The site to be bound is chemically mixed: a helix offers an acidic side chain beside greasy and small residues, polar loops lie next to it, and a short strand adds a nonpolar edge. A binder has to answer charge with charge, fill the shallow nonpolar ground without crowding it, and satisfy the loops' hydrogen-bonding groups. The target is an SCP domain-containing protein from Hyphomicrobiales, and the binder is a nanobody. All structures and binding outcomes given here are computed by models; none is measured.

Target sequence: MTPRVDRRFAILLPLALIAGCASPRRRSFSGTPVLRPVDAKAAAAAISSYRRRSGLGAVRPDQILTTAAEQQARAVAAAGDLSHGDFAGRMERLGQDAAWENLALGPTTIAGVIQLWRESPGHDRNLLMRDATRIGIARVDAEAPYWALVLAR

Starting nanobody sequence: QVQLVESGGGLVQPGGSLRLSCAASGIDYRILAMGWYRQAPGKQRELVARSLRFDPPEYADSVKGRFTISRDNDKSTVYLQMNSLKPEDTAVYYCNIIGRSRSTGTQFLSWGQGTQVTVSS

A model of the two together, with the target as the first chain:
Amino acid sequence: MTPRVDRRFAILLPLALIAGCASPRRRSFSGTPVLRPVDAKAAAAAISSYRRRSGLGAVRPDQILTTAAEQQARAVAAAGDLSHGDFAGRMERLGQDAAWENLALGPTTIAGVIQLWRESPGHDRNLLMRDATRIGIARVDAEAPYWALVLAR
Amino acid sequence: QVQLVESGGGLVQPGGSLRLSCAASGIDYRILAMGWYRQAPGKQRELVARSLRFDPPEYADSVKGRFTISRDNDKSTVYLQMNSLKPEDTAVYYCNIIGRSRSTGTQFLSWGQGTQVTVSS
Repeated sequence: MTPRVDRRFAILLPLALIAGCASPRRRSFSGTPVLRPVDAKAAAAAISSYRRRSGLGAVRPDQILTTAAEQQARAVAAAGDLSHGDFAGRMERLGQDAAWENLALGPTTIAGVIQLWRESPGHDRNLLMRDATRIGIARVDAEAPYWALVLAR
Repeated sequence: QVQLVESGGGLVQPGGSLRLSCAASGIDYRILAMGWYRQAPGKQRELVARSLRFDPPEYADSVKGRFTISRDNDKSTVYLQMNSLKPEDTAVYYCNIIGRSRSTGTQFLSWGQGTQVTVSS
């Protein structure tokens, strides 16, 4: 069986994720977005437990990916719009040769955001990337919580 | 395309109660969260209560124990029961939703037009 796409490079984007055109009224929040602490070990453990049920290896927190996730969560919160932007370029500049990104709006817990991603086929695929071994995760609050998760080899 | 219909605002004396309703319509999305925000004159809009699909409800500290959010998933409607109302609860109350398109998976946030709540003697 021949793969149609190189998994190492073709899985850089959750497919459903092109930013919506004009975001409706996300700009009505006039306060400064606030970075909220996320228990990275708990997030990695929850994702690893889910991956193990699919026969996949665990993931661990990574500081470089956490910083990238924080920058992305701030960016999408400030824009009021879930856009990956130049994700491939960002990962290349950080020396990541295989990486994937999930974004979300709304959940207030690690369990909630993971469940939201599991219910979306493109986001779920990223959680279950065979080559992923590291993650970074961040939450920035504006009118609602914005989340970014980066997975990498 | 989502439509939000709000009701239940009005004038009430301190210590009184009101119940706000917000119904969301449309079929090409799944509702992930429904919530109530408020904006008093000269102040920023603030979260009051939010009902979440996967998480416990969230409340502002100033309303805990007095306000209760509830949701009727069959009707795509969120309610805010407001008890023990105080003058500082006076504001325009806005409903919003966070939805996800069933066809694209894209999330969005949409607002209602607001309903006035006035608490005065």

Residues are numbered sequentially along each chain, not by an antibody scheme. In the modelled starting complex, binder residues Arg30, Arg53 and Arg100 form salt bridges with target Glu119. Binder Phe54 covers the same helix at Gly112, Gln115 and Leu116, while binder Asp55 hydrogen-bonds to target Thr109 and to the backbone of Thr108. Binder Ile98, Gln107 and Leu109 lie against target Leu105. Each variant below carries one substitution in the running best, which at first is the starting design.

## Variant 1: Leu32Ile

Leu32, in CDR1 of the binder, packs against target Leu116. The substitution exchanges it for an isomer of equal size, branched closer to the backbone. According to the prediction, the Leu32Ile variant binds the target better than the running best, and it becomes the new one. Ile32 still packs against Leu116. Elsewhere, binder Asp55 gains a hydrogen bond to the backbone of Thr109, and binder Gln107 loses its packing on Ala104. The change in side-chain shape may help, but the contacts do not settle why.

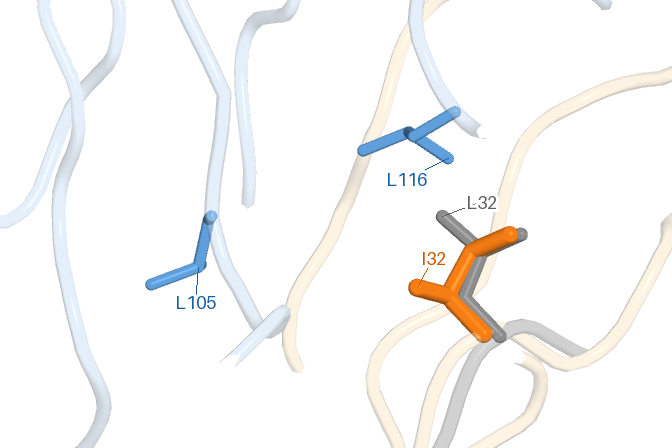
Leu32Ile, with the old side chain in gray, the new one in orange, and target residues Leu105 and Leu116 in blue. The close-ups each come from a single predicted structure, whose polar contacts are dashed; the description keeps to bonds found in a majority of the models.

## Variant 2: Leu52Tyr

Leu52, in CDR2, packs on target Thr108. Tyrosine puts a larger, aromatic and partly polar side chain there. Predicted affinity for the Leu52Tyr variant goes down, and the substitution is not kept. Tyr52 reaches more of the target, packing on Gly106, Pro107 and Gly112, but the pose shifts and the neighbouring binder residue Phe54 loses its packing on Gly112. A likely reason is size: the new ring appears to occupy ground that Phe54 was using.

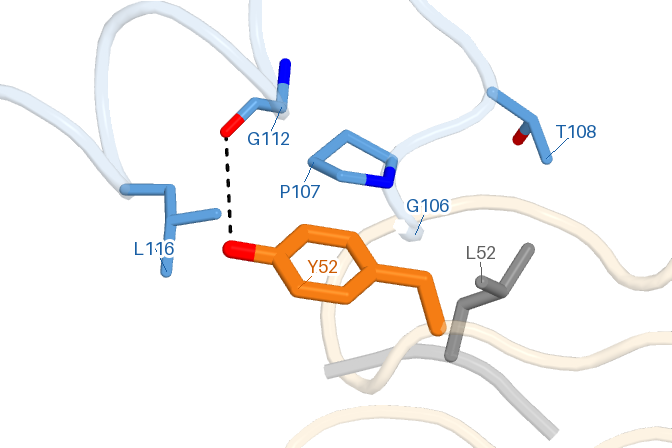
Leu52Tyr beside target residues Gly106, Pro107, Thr108, Gly112 and Leu116.

## Variant 3: Ile98Phe

Ile98, in CDR3, packs on target Leu105, a nonpolar strand residue. Phenylalanine stays nonpolar but is bulkier and flat. Scoring Ile98Phe suggests much poorer binding to the target, so Ile98 stays. The model settles on no dependable arrangement for this complex, which leaves no new contacts to interpret. Since both side chains are hydrophobic, the extra bulk of the ring is the likelier problem, though this remains an inference.

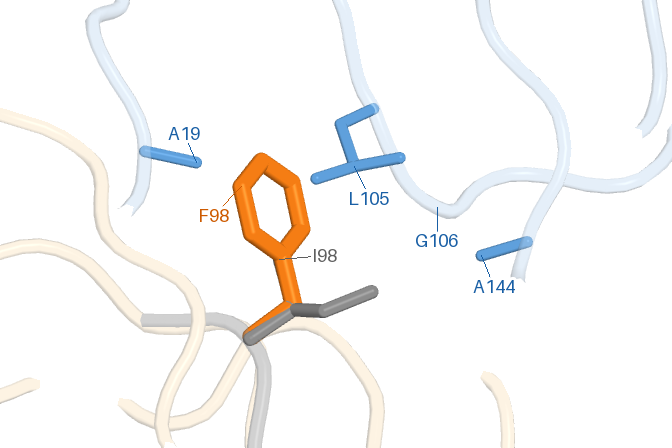
Ile98Phe, laid onto the earlier design's pose, with target residues Ala19, Leu105, Gly106 and Ala144.

## Variant 4: Asp55Ala

Asp55, in CDR2, packs on target Pro107, Thr108 and Thr109. It also hydrogen-bonds to the side chain of Thr109 and to the backbone of both threonines. Alanine removes the carboxylate and leaves only a methyl group. Carrying Asp55Ala, the binder is, in relation to the running best, severely impaired in predicted binding, and the substitution is dropped. Again the model gives no pose that can be trusted. The loss fits the chemistry, since alanine's side chain cannot form any of those hydrogen bonds.

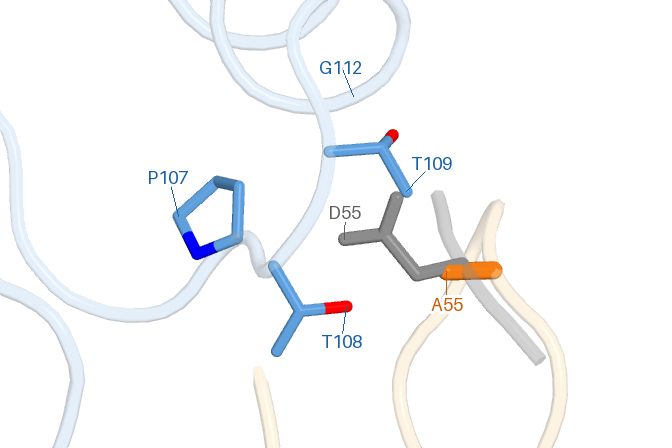
Asp55Ala, laid onto the earlier design's pose, with target residues Pro107, Thr108, Thr109 and Gly112.

## Variant 5: Gly105Asp

Gly105, in CDR3, has no side chain beyond a hydrogen and makes no steady contact with the target. Aspartate adds a short, negatively charged group. Consider Gly105Asp: relative to the running best, the predicted affinity of this binder for the target is raised, and the substitution is carried forward. In a shifted pose, Asp105 forms a salt bridge with target Arg8, and both packs on and hydrogen-bonds to target Ser120. These new polar contacts probably account for the gain.

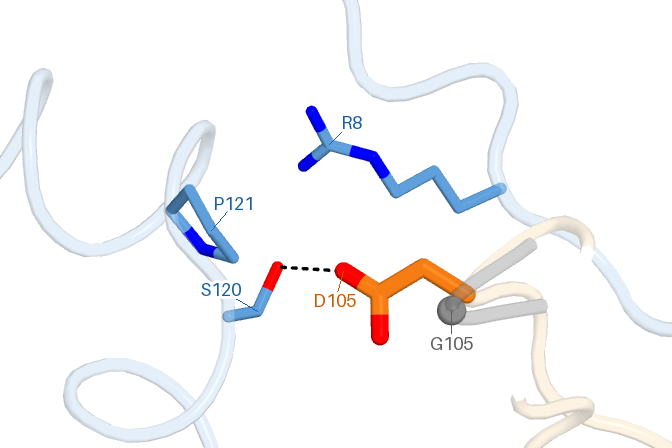
Gly105Asp, with the old binder laid onto the new pose, and target residues Arg8, Ser120 and Pro121.

## Variant 6: Asp105Thr

The same CDR3 position is now Asp105, with its salt bridge to target Arg8 and its hydrogen bond to Ser120. Threonine is similar in size and can still hydrogen-bond, but it is uncharged. According to the prediction, the Asp105Thr variant binds the target worse than the running best, so Asp105 remains. Thr105 has only slight contact with Ser120, while binder Tyr37 picks up packing on target Phe29. The missing negative charge is a plausible cause, as threonine cannot pair with Arg8.

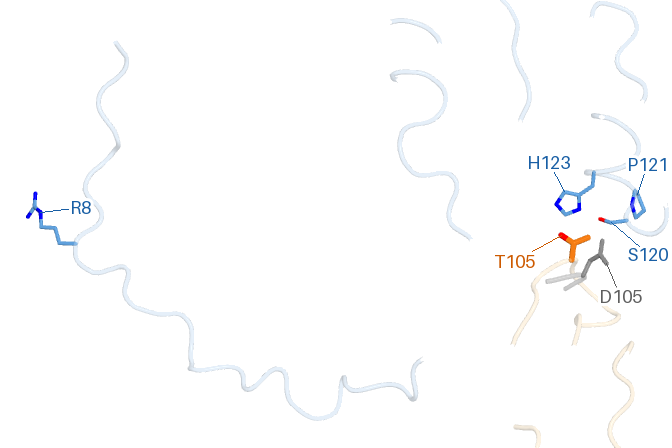
Asp105Thr beside target residues Arg8, Ser120, Pro121 and His123.

## Variant 7: Leu109Met

Leu109, near the end of CDR3, packs on target Leu105. Methionine is also nonpolar, but longer and more flexible. Predicted affinity for the Leu109Met variant goes up, and Met109 joins the running best. The pose shifts, yet the listed contact is the same, with Met109 packing on Leu105. A flexible side chain may fit this nonpolar patch more easily, but the contacts alone do not explain the improvement.

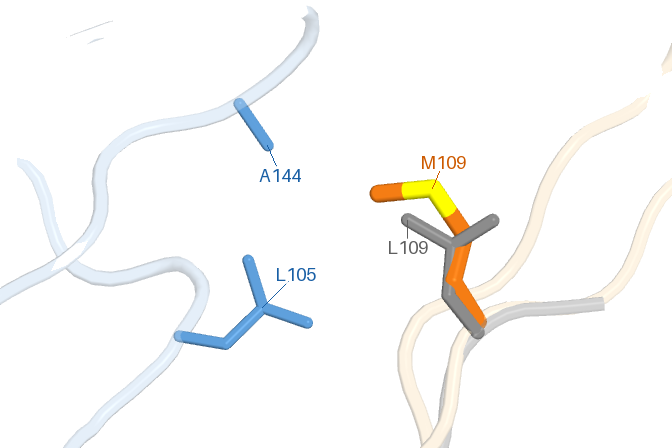
Leu109Met, with the old binder laid onto the new pose, and target residues Leu105 and Ala144.

## Variant 8: Phe54Tyr

Phe54, in CDR2, packs along the target helix on Gly112, Gln115, Leu116 and Glu119. Tyrosine keeps the ring and adds a hydroxyl. Scoring Phe54Tyr suggests essentially unchanged binding to the target, and Phe54 is retained. Tyr54 keeps all four packing contacts and adds a hydrogen bond to Glu119, in a slightly different pose where binder Leu52 also packs on Thr108. The ring appears to matter more here than the hydroxyl, whose extra bond brings no clear predicted benefit.

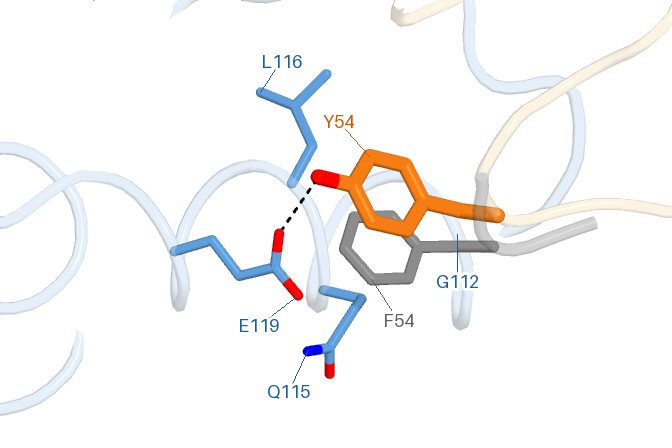
Phe54Tyr beside target residues Gly112, Gln115, Leu116 and Glu119.

## Variant 9: Thr104Asn

Thr104, in CDR3, makes no steady contact with the target. Asparagine is another uncharged polar residue, with an amide in place of the hydroxyl. Carrying Thr104Asn, the binder is, in relation to the running best, about unchanged in predicted binding, and the substitution is not adopted. Asn104 makes no steady contact either, so a neutral result is what one would expect.

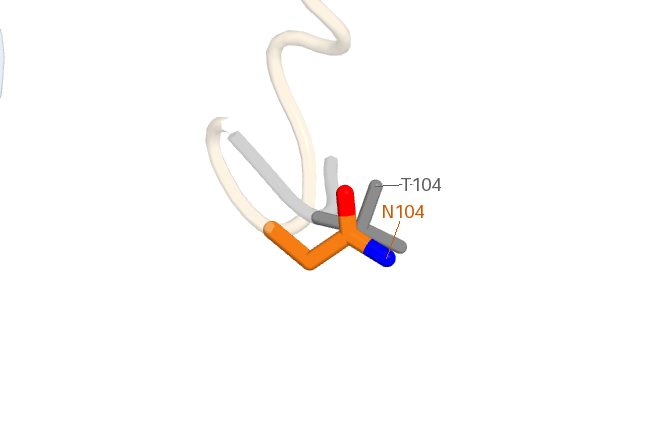
Thr104Asn, where no target residue is close enough to be drawn.

## Variant 10: Arg50Lys

Arg50, in CDR2, hydrogen-bonds to the backbone of target Glu143 and packs on Ala144. Lysine keeps the positive charge but loses the broad guanidinium group. Consider Arg50Lys: relative to the running best, the affinity of this binder for the target is predicted to be neither raised nor lowered appreciably, and Arg50 stays. Lys50 makes only marginal contact with Glu143 and Ala144. Its retained charge, close to an acidic residue, may offset the thinner contact.

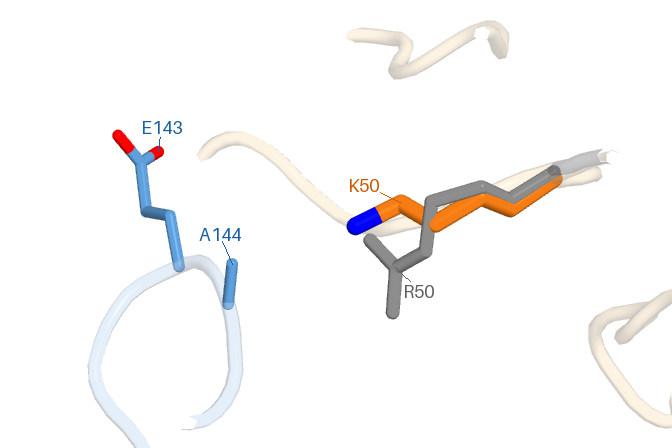
Arg50Lys, with the old binder laid onto the new pose, and target residues Glu143 and Ala144.

## Variant 11: Ser103Asp

Ser103, in CDR3, has no steady contact with the target. Aspartate brings a negative charge to this position. According to the prediction, the Ser103Asp variant binds the target about as well as the running best, and the running best is left as it is. Asp103 also finds no steady partner. A charge that meets nothing on the target would be expected to add little.

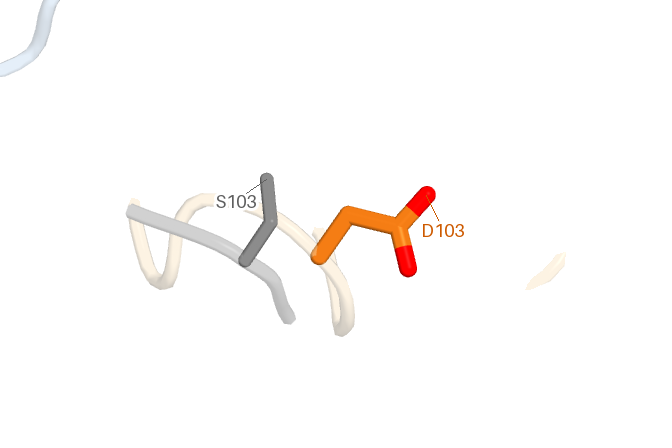
Ser103Asp, where no target residue is close enough to be drawn.

## Variant 12: Leu52Phe

Leu52, in CDR2, now has only light contact with target Gly106 and Thr108. Phenylalanine is larger and aromatic, without tyrosine's hydroxyl. Predicted affinity for the Leu52Phe variant goes down sharply, and Leu52 is kept. Phe52 packs on Pro107, Gly112 and Leu116, but binder Phe54 loses Gly112 and binder Asp55 loses its packing on Pro107, though Asp55 gains a hydrogen bond to Thr108. As with tyrosine, the bulk of a ring seems to displace neighbours that already use this surface.

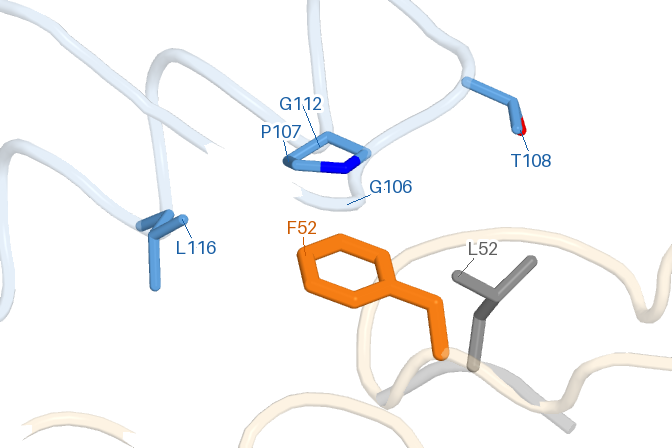
Leu52Phe beside target residues Gly106, Pro107, Thr108, Gly112 and Leu116.

## Variant 13: Asp55Val

Asp55 still holds target Thr108 and Thr109 through hydrogen bonds and packs on Pro107. Valine is close to it in size but wholly nonpolar. Scoring Asp55Val suggests far poorer binding to the target, and the substitution is rejected. Val55 has no steady contact, and the pose shifts: binder Arg45 loses a salt bridge with Glu143, and Phe54 loses Gly112 and Leu116. Binder Arg100 and Met109 gain packing on Leu116 and Glu143 respectively. Valine's inability to hydrogen-bond through its side chain is the probable root.

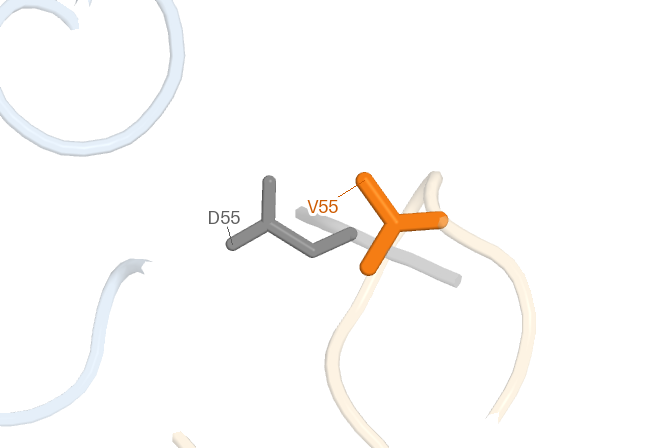
Asp55Val, with the old binder laid onto the new pose, where no target residue is close enough to be drawn.

## Variant 14: Asp55Leu

At the same position, leucine offers a larger nonpolar side chain in place of the carboxylate that bonds to Thr108 and Thr109. Carrying Asp55Leu, the binder is, in relation to the running best, greatly impaired in predicted binding, and Asp55 stays. The model finds no reliable pose, so no replacement contacts can be described. Greater hydrophobic size evidently does not substitute for the lost polar group, in keeping with the alanine and valine results.

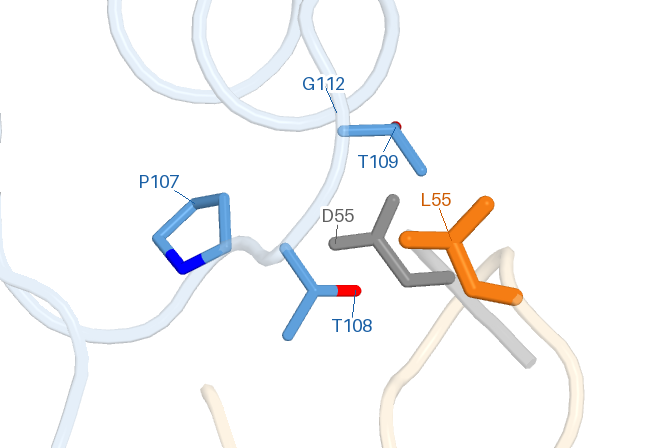
Asp55Leu, laid onto the earlier design's pose, with target residues Pro107, Thr108, Thr109 and Gly112.

## Variant 15: Arg50Leu

Arg50 again starts with its hydrogen bond to the backbone of target Glu143 and its packing on Ala144. Leucine removes both the charge and the hydrogen-bonding group. Consider Arg50Leu: relative to the running best, the predicted affinity of this binder for the target is lowered, and Arg50 is kept. Leu50 makes no steady contact. In the shifted pose, Arg45 loses its salt bridge with Glu143, and Asp55 loses Pro107 and the Thr109 backbone, despite new contacts from binder Leu47, Leu52 and Glu58. Since lysine is tolerated here, the loss of positive charge is the likely reason.

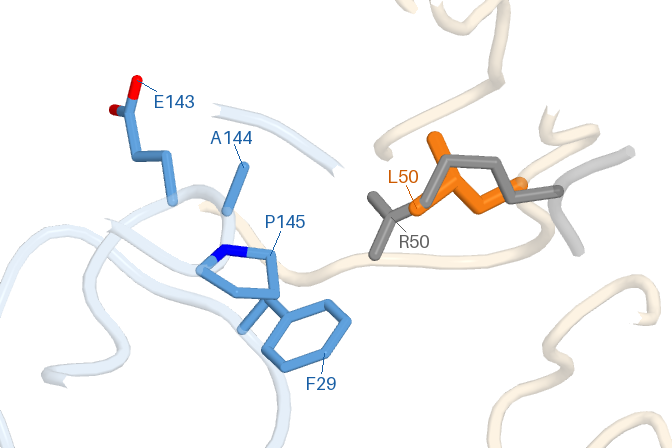
Arg50Leu beside target residues Phe29, Glu143, Ala144 and Pro145.

## The final design and what the site favors

The best design overall carries Leu32Ile, Gly105Asp and Leu109Met, and is predicted to bind far better than the starting nanobody.

Final nanobody sequence: QVQLVESGGGLVQPGGSLRLSCAASGIDYRIIAMGWYRQAPGKQRELVARSLRFDPPEYADSVKGRFTISRDNDKSTVYLQMNSLKPEDTAVYYCNIIGRSRSTDTQFMSWGQGTQVTVSS

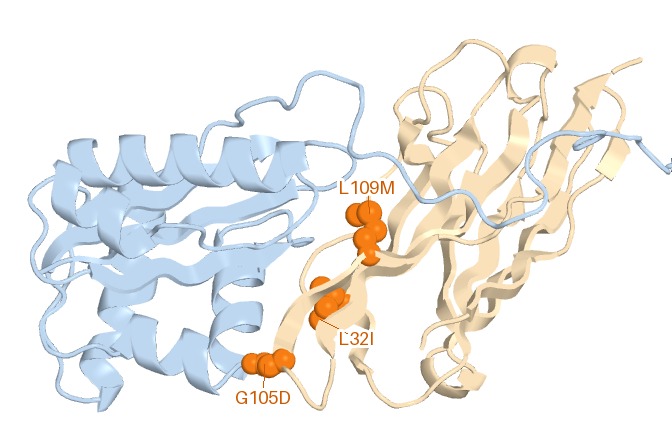
The whole final complex, with the target in pale blue, the binder in pale orange, and the side chains that differ from the start as orange spheres.

The predictions favor an acidic side chain at binder position 55 above all, facing target Thr108 and Thr109; alanine, valine and leucine all fail badly there. Position 105 favors aspartate over both glycine and threonine. Its contact with Ser120 persists in the final model, whereas the Arg8 salt bridge does not, so the latter is less certain. Position 50 favors a positive charge near Glu143, from arginine or lysine, and not leucine.

The nonpolar positions need fit more than bulk. Position 52 is best left as leucine, since both aromatic replacements disturb its neighbours, and position 98 favors isoleucine over phenylalanine. Isoleucine at 32 and methionine at 109 are preferred to leucine, for reasons the contacts leave open. Position 54 accepts either phenylalanine or tyrosine against the helix. Binder Arg53 and Arg100 keep their salt bridges with Glu119 in the final model, but neither is tested by substitution. Positions 103 and 104 touch nothing steadily, and the single change tried at each has little predicted effect.